The target is a phosphate transport system protein from Rhodococcus: MERLSGELAQMCAASETAMSDATEALLDVSLAAAERAIGSTDELDRAAAEWERSAFSLLALQSPVAYDLRFVVGGLRVVADVQRMGGLAVHVAKITRLRHPDHVVPEVVRDLFTRMGEVADRQAAESVETLRQLDPERAEALLHGDEAMDELHAELLATAQSEEWRYGVQAAVDLTLLGRFYERFCDHTVEIGRRVIWIETGVAPS

Our starting design is an 80-residue minibinder: MEVEDMVALAEALFELLKRRFPDADASFTDTSDGGDRKFTITLTLPGKSSKETKATFEARPAGVSSVAAQIQELIEEARQ

This is the structural model for those sequences.
Amino acid sequence: MERLSGELAQMCAASETAMSDATEALLDVSLAAAERAIGSTDELDRAAAEWERSAFSLLALQSPVAYDLRFVVGGLRVVADVQRMGGLAVHVAKITRLRHPDHVVPEVVRDLFTRMGEVADRQAAESVETLRQLDPERAEALLHGDEAMDELHAELLATAQSEEWRYGVQAAVDLTLLGRFYERFCDHTVEIGRRVIWIETGVAPS
Amino acid sequence: MEVEDMVALAEALFELLKRRFPDADASFTDTSDGGDRKFTITLTLPGKSSKETKATFEARPAGVSSVAAQIQELIEEARQ
């Protein structure tokens, strides 16, 4: 079990790195950073498949019950969350690649995306530590950690929909998609928190 | 307690199979006959509409090892 929880944390750290690279690509108009984020999914997917194989072996050979069964079930769901987080990072990076060498993010919202990247990184880093320790108190903190992202997302949409918006429809559409990708990335960190609480206590948080 | 954990296992396995085979026609049933609760996951793969594959297990500890073997076999058949 200790090895399997460490592997979940490693996969989460990989998705954290993928989003950090995607954010760098977005803000610095860096094709190299975009390709790093896009290319990271092969190893994440291999690790996920290997984790799932280990879970099936454990189910078959040990017939786990109670905590051990909840760990396997919750772990399978965490694998899915982490893979989706990696996929969202890839979506962010692909917009950079699609528009390169043009800036995707106009200067007026550059600080907003810098802060969205920082919130996403903090949530993912806390998810890594929550998974490493299987700590329900850390997991509880994750459940509230998306409030900053929700506020930033709302501010982004208000800016892109304002009468002062001068960067055209394509930029507004791109920013809307980007905003949802960051918001969904943080939603998965909240789900990781819910799964750890359930694993450790047997009670699913509302 | 243990029944709820078995429901969670069945749901997690169904979710996994839907992700692994997104083009398959997949269904999940949860039945209680004769005091025994059973979960059935059914996949029908594209281009094999006359063939479906199933994993069925009872909601008890003995079913846990059985479901792992059935899911592994279901995955192998789908690869062919």

The site is mostly helical. The target's Phe56, Leu59, Ala60, Leu69, Val73, Leu76 and Trp198 offer a hydrophobic surface, accompanied by the charged Glu52, Arg53, Arg70 and Arg77. The binder meets it with two helices. Every structure and every verdict on binding here comes from computation rather than experiment. We compare each mutant with the best design so far, which we call the template. Swaps are always in the binder, and the residues they touch belong to the target.

We begin on the binder's first helix with D5L/L16M. Asp5 lies against the target's Leu69, and Leu16 against Glu52 and Phe56. As long as this pair is included, the binder is predicted to outbind the starting design by a wide margin, so it becomes the template. Leu5 reaches Leu69, Arg70 and Trp198, while Met16 keeps the old partners. Replacing a charge with a hydrocarbon in greasy surroundings probably helps, although the two swaps share the credit.

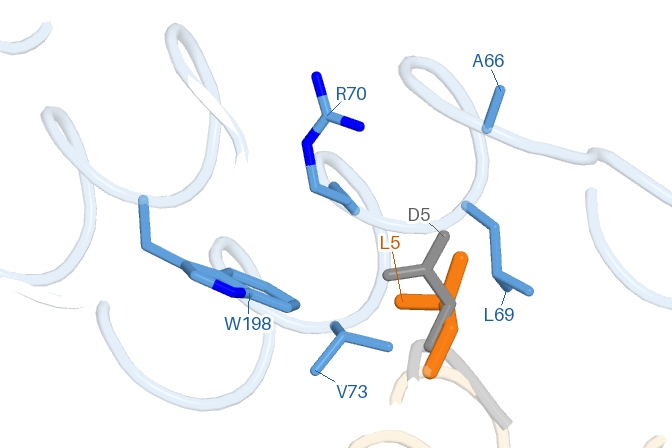
D5L, with the old side chain in gray, the new one in orange, and target residues including Leu69, Arg70 and Trp198 in blue. Dashes in these pictures mark polar contacts in a single prediction; a bond that most other predictions lack is treated as absent in the text.

Now take E11P/Q72M. Glu11 forms a salt bridge with the target's Arg77, and Gln72, on the second helix, rests on Phe56. Predicted affinity after these swaps stands far below the template's, and we discard them. The mutant cannot be placed reliably on the target. Proline removes the charge and tends to disrupt helices, which makes it the likelier culprit.

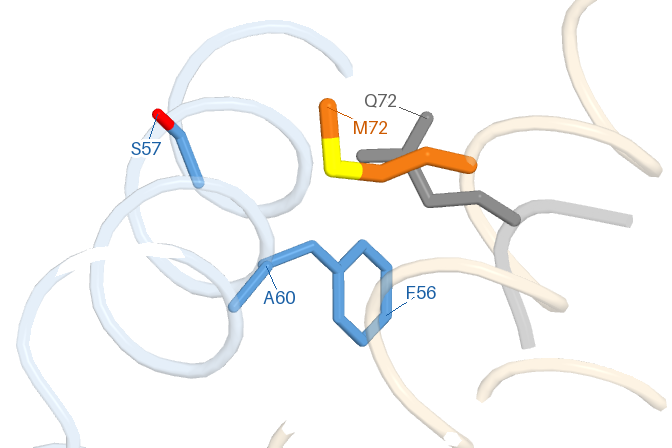
Q72M beside the target's Phe56, Ser57 and Ala60.

In R19Y/I71V, we replace an arginine that pairs with the target's Glu52, touches Ala80 and sits near the like-charged Arg84, along with an isoleucine on Phe56. In terms of modelled binding, the mutant is on par with the template, which stays. Tyr19 hydrogen-bonds to Asp45 and leans on Gln83, perhaps offsetting the lost salt bridge. Val71 still reaches Phe56.

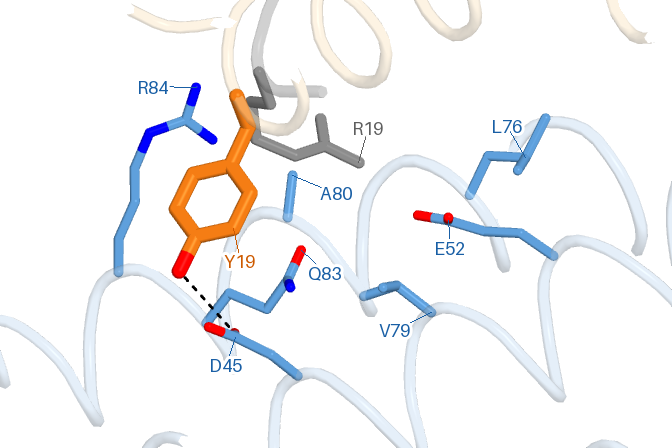
R19Y among the target's Asp45, Glu52, Ala80, Gln83 and Arg84.

V64I/S65A alters the second helix, where the binder's Val64 touches the target's Leu59 and Ser63, and Ser65 touches Ala60. With these swaps, the model suggests, the binder may well hold on just as before, so we leave them behind. Both new residues keep the same partners, and such modest changes apparently find nothing extra to grip.

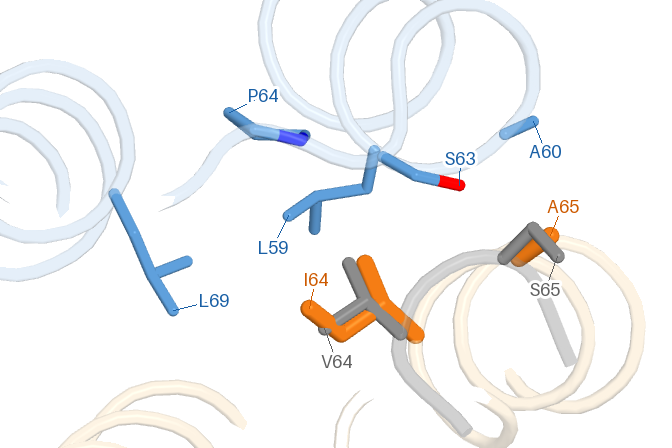
V64I/S65A near the target's Leu59, Ala60 and Ser63.

R20A/V64E revisits that valine on Leu59 and Ser63, and also replaces Arg20, which has a salt bridge to the target's Glu52. Swapped into the template, the pair severely impairs predicted binding and is dropped. Ala20 makes no lasting contact, Glu64 puts a charge against Leu59, and the binder's Ala8 and Gln72 lose Trp198 and Phe56. Either the missing ion pair or the poorly accommodated carboxylate could be responsible.

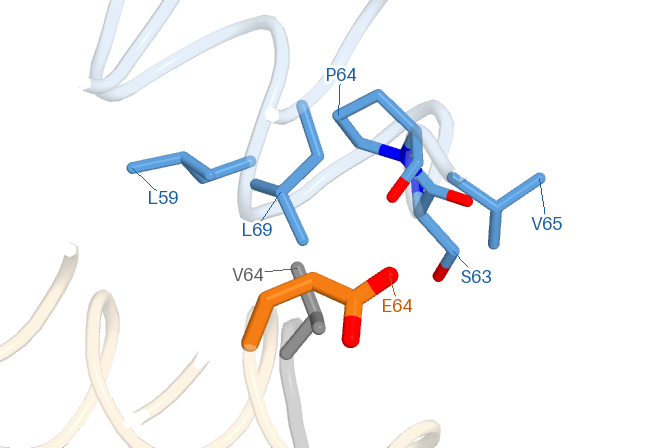
V64E with the target's Leu59, Ser63, Pro64 and Leu69.

Consider R20K/S65K, again replacing the arginine paired with Glu52 and the serine on Ala60. The computed verdict is probably a neutral change, and the template stands. Lys20 preserves the salt bridge, while Lys65 only grazes Leu59, Ala60 and Ser63. It seems that either positive residue can serve at position 20.

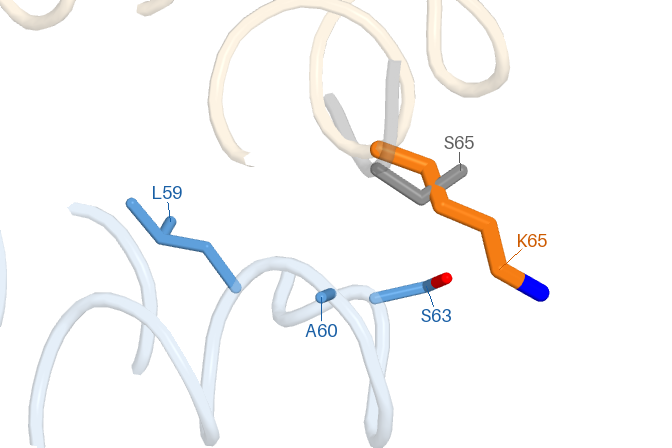
S65K alongside the target's Leu59, Ala60 and Ser63.

A8Y/A12Y changes two alanines on the first helix, which face the target's Trp198 and Leu76 respectively. As long as both tyrosines are included, the binder is expected to fall far short of the template, so neither is kept. No trustworthy pose emerges. Alanines often mark where helices approach closely, and there may be no room here for two large rings.

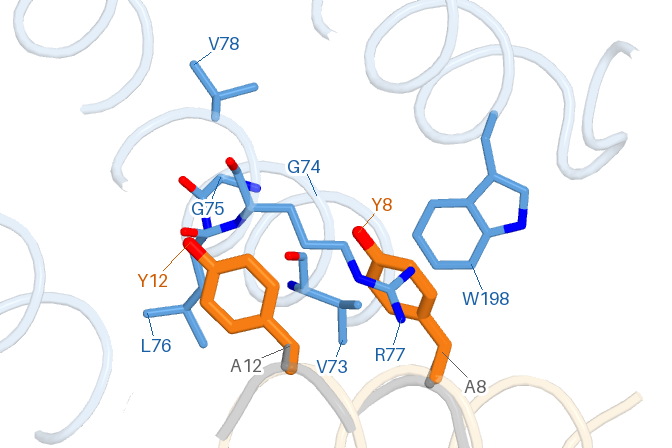
A8Y/A12Y laid onto the template's pose, near the target's Val73, Leu76, Arg77 and Trp198.

Next comes L9F/I71V. Leu9 sits on the target's Leu59 and Val73, and Ile71 on Phe56. Predicted affinity after these swaps stands above the template's, and we carry both forward. Phe9 spans Phe56, Leu59, Leu69 and Val73, while Val71 stays on Phe56. The binder's Met16 gains Leu76, though its Ile75 slips off Phe56. Since I71V appeared earlier in a neutral pair, the ring filling this hydrophobic patch is the likelier explanation, but it is never tested alone.

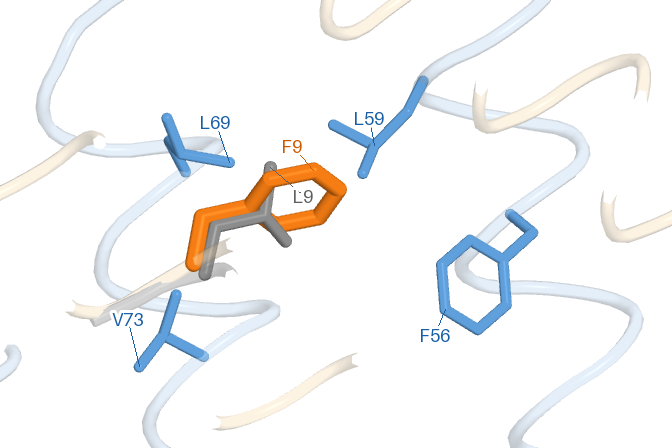
L9F amid the target's Phe56, Leu59, Leu69 and Val73.

Then we have L5D/R20Y. Leu5 now contacts the target's Ala66, Leu69, Arg70 and Trp198. Arg20 pairs with Glu52, touches Ala49 and lies near the like-charged Arg53. In terms of predicted binding, this mutant is much inferior to the template, and we set it aside. Asp5 retains only Arg70, and Tyr20 offers Glu52 packing and a hydrogen bond in place of an ion pair. Both losses plausibly matter.

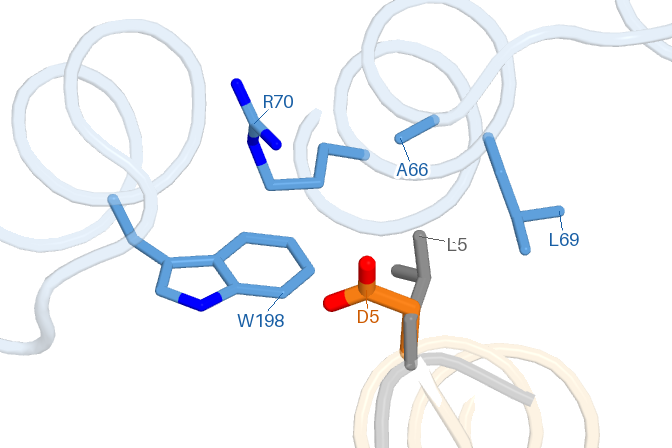
L5D facing the target's Ala66, Leu69, Arg70 and Trp198.

E11W/L13Y replaces the glutamate bridged to the target's Arg77 and a leucine lying on Phe56. With these two, the binder is predicted to bind far less avidly, and the template is unchanged. Tyr13 still touches Phe56, but Trp11 finds no stable partner, and the binder's Glu15 also loses its bridge to Arg77. Giving up both ion pairs may explain the drop.

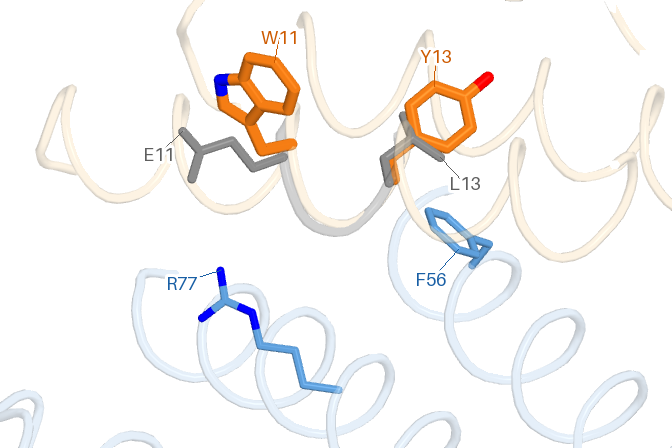
E11W/L13Y with the target's Phe56 and Arg77.

E11M/L13H/R79K changes those same residues, on Arg77 and Phe56, plus the binder's Arg79, which rests against the target's Arg53 despite their like charges. Swapped into the template, the trio sharply weakens modelled binding and is not retained. Without a dependable pose we can only speculate, but methionine cannot form a salt bridge, and histidine is a more polar neighbor for Phe56.

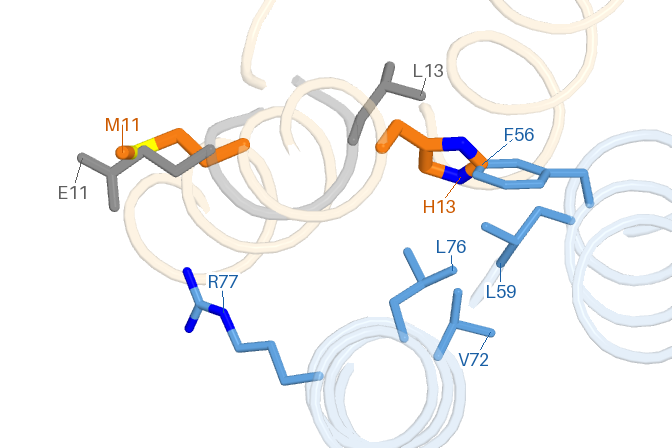
E11M/L13H laid onto the template's pose, with the target's Phe56, Leu76 and Arg77.

Turn to F9Y/L13F/R20E. Phe9 occupies the patch between the target's Phe56, Leu59, Leu69 and Val73, Leu13 touches Phe56, and Arg20 pairs with Glu52. The prediction is probably a worse binder, so we keep the template. The mutant docks differently: Tyr9 meets Leu98, Val173 and Leu177 and hydrogen-bonds to Asp174, Phe13 meets Val169 and Val173, and Glu20 has no consistent partner. Added bulk, a buried hydroxyl or repulsion from Glu52 could each disfavor the original site.

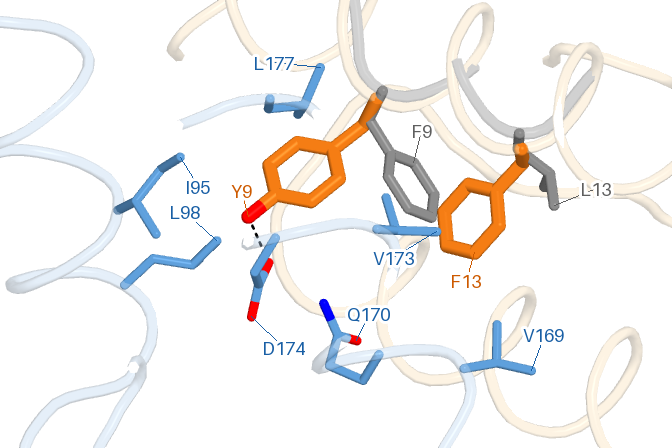
F9Y/L13F, with the template laid onto the mutant's pose, near the target's Leu98, Val169, Val173, Asp174 and Leu177.

In M6Q/E11K, the outgoing methionine touches the target's Leu69, and the glutamate is Arg77's partner. As long as these swaps are included, the binder is expected to underperform the template badly, and they go no further. The model settles on no convincing pose. Lysine would face Arg77 with a like charge, and glutamine would be a poorer match for Leu69.

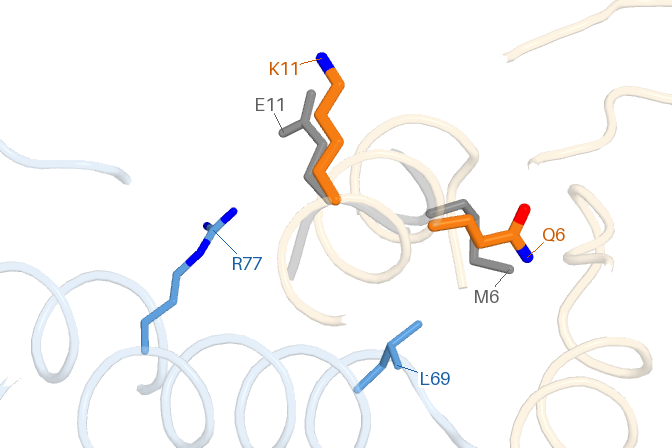
M6Q/E11K laid onto the template's pose, beside the target's Leu69 and Arg77.

A8E/Q72L/I75F involves both helices. Ala8 touches the target's Trp198, Gln72 lies on Phe56 and Ser57, and Ile75 only brushes Arg53. Computed affinity after these swaps stands above the template's, and all three are adopted. Glu8 keeps Trp198 and adds a salt bridge to Arg77. Leu72 extends to Arg53, and Phe75 covers Glu52, Arg53 and Phe56. Both the new ion pair and fuller burial of Phe56 could contribute.

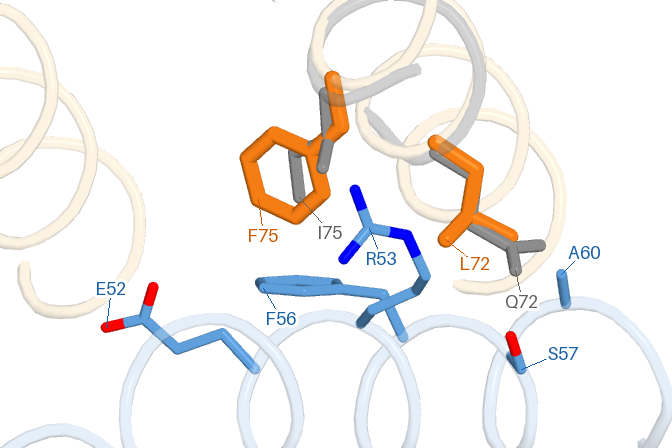
Q72L/I75F against the target's Glu52, Arg53, Phe56 and Ser57.

E8Y/L72F replaces that glutamate, on Arg77 and Trp198, and that leucine, on Arg53, Phe56 and Ser57. In terms of predicted binding, the mutant is far inferior to the template, and we pass it over. Tyr8 keeps Trp198 but loses the salt bridge, and Phe72 loses Phe56. Along the binder's first helix, Leu5, Met6 and Phe9 each give up a contact, suggesting that the larger rings unseat it slightly.

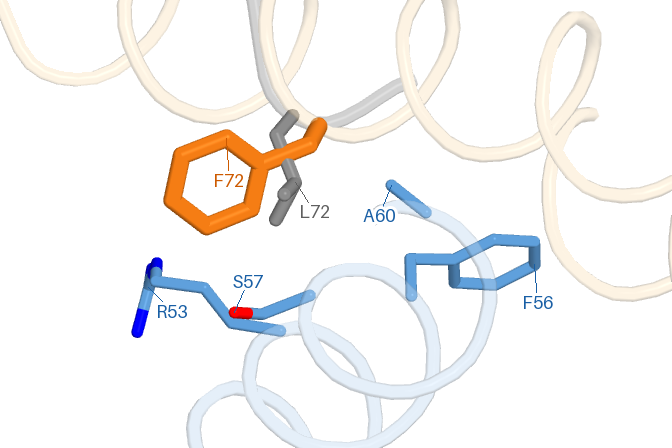
L72F near the target's Arg53, Phe56, Ser57 and Ala60.

The best design therefore carries D5L/A8E/L9F/L16M/I71V/Q72L/I75F. It has a confidently modelled interface and is predicted to bind far better than the start: MEVELMVEFAEALFEMLKRRFPDADASFTDTSDGGDRKFTITLTLPGKSSKETKATFEARPAGVSSVAAQVLELFEEARQ

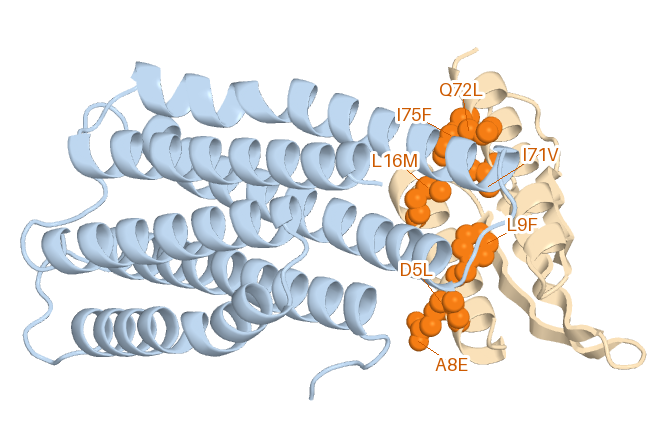
The final complex, with the target in pale blue, the binder in pale orange, and side chains that differ from the start as orange spheres.

So what does this target want? Remembering that the swaps always came in groups, the predictions favor hydrophobic coverage from both binder helices. On the first, that means leucine at position 5 against the target's Leu69 and Trp198, and phenylalanine at 9 between Phe56, Leu59, Leu69 and Val73. The binder's Leu13, Met16, Ala68, Val71, Leu72 and Phe75 surround the target's Phe56, while valine or isoleucine at binder position 64 covers Leu59.

Around this core, the predictions favor complementary charges: arginine or lysine at binder position 20 for the target's Glu52, and glutamate at 8 for Arg77. Glu11 is also worth keeping, since every mutant replacing it fares much worse, even though it makes no contact in the final model. Binder positions 19 and 65 look more forgiving. The things to avoid are acidic residues at 5 or 64, loss of the positive charge at 20, and aromatic rings at 8, 12, 13 or 72, where they appear only in mutants predicted to bind more weakly.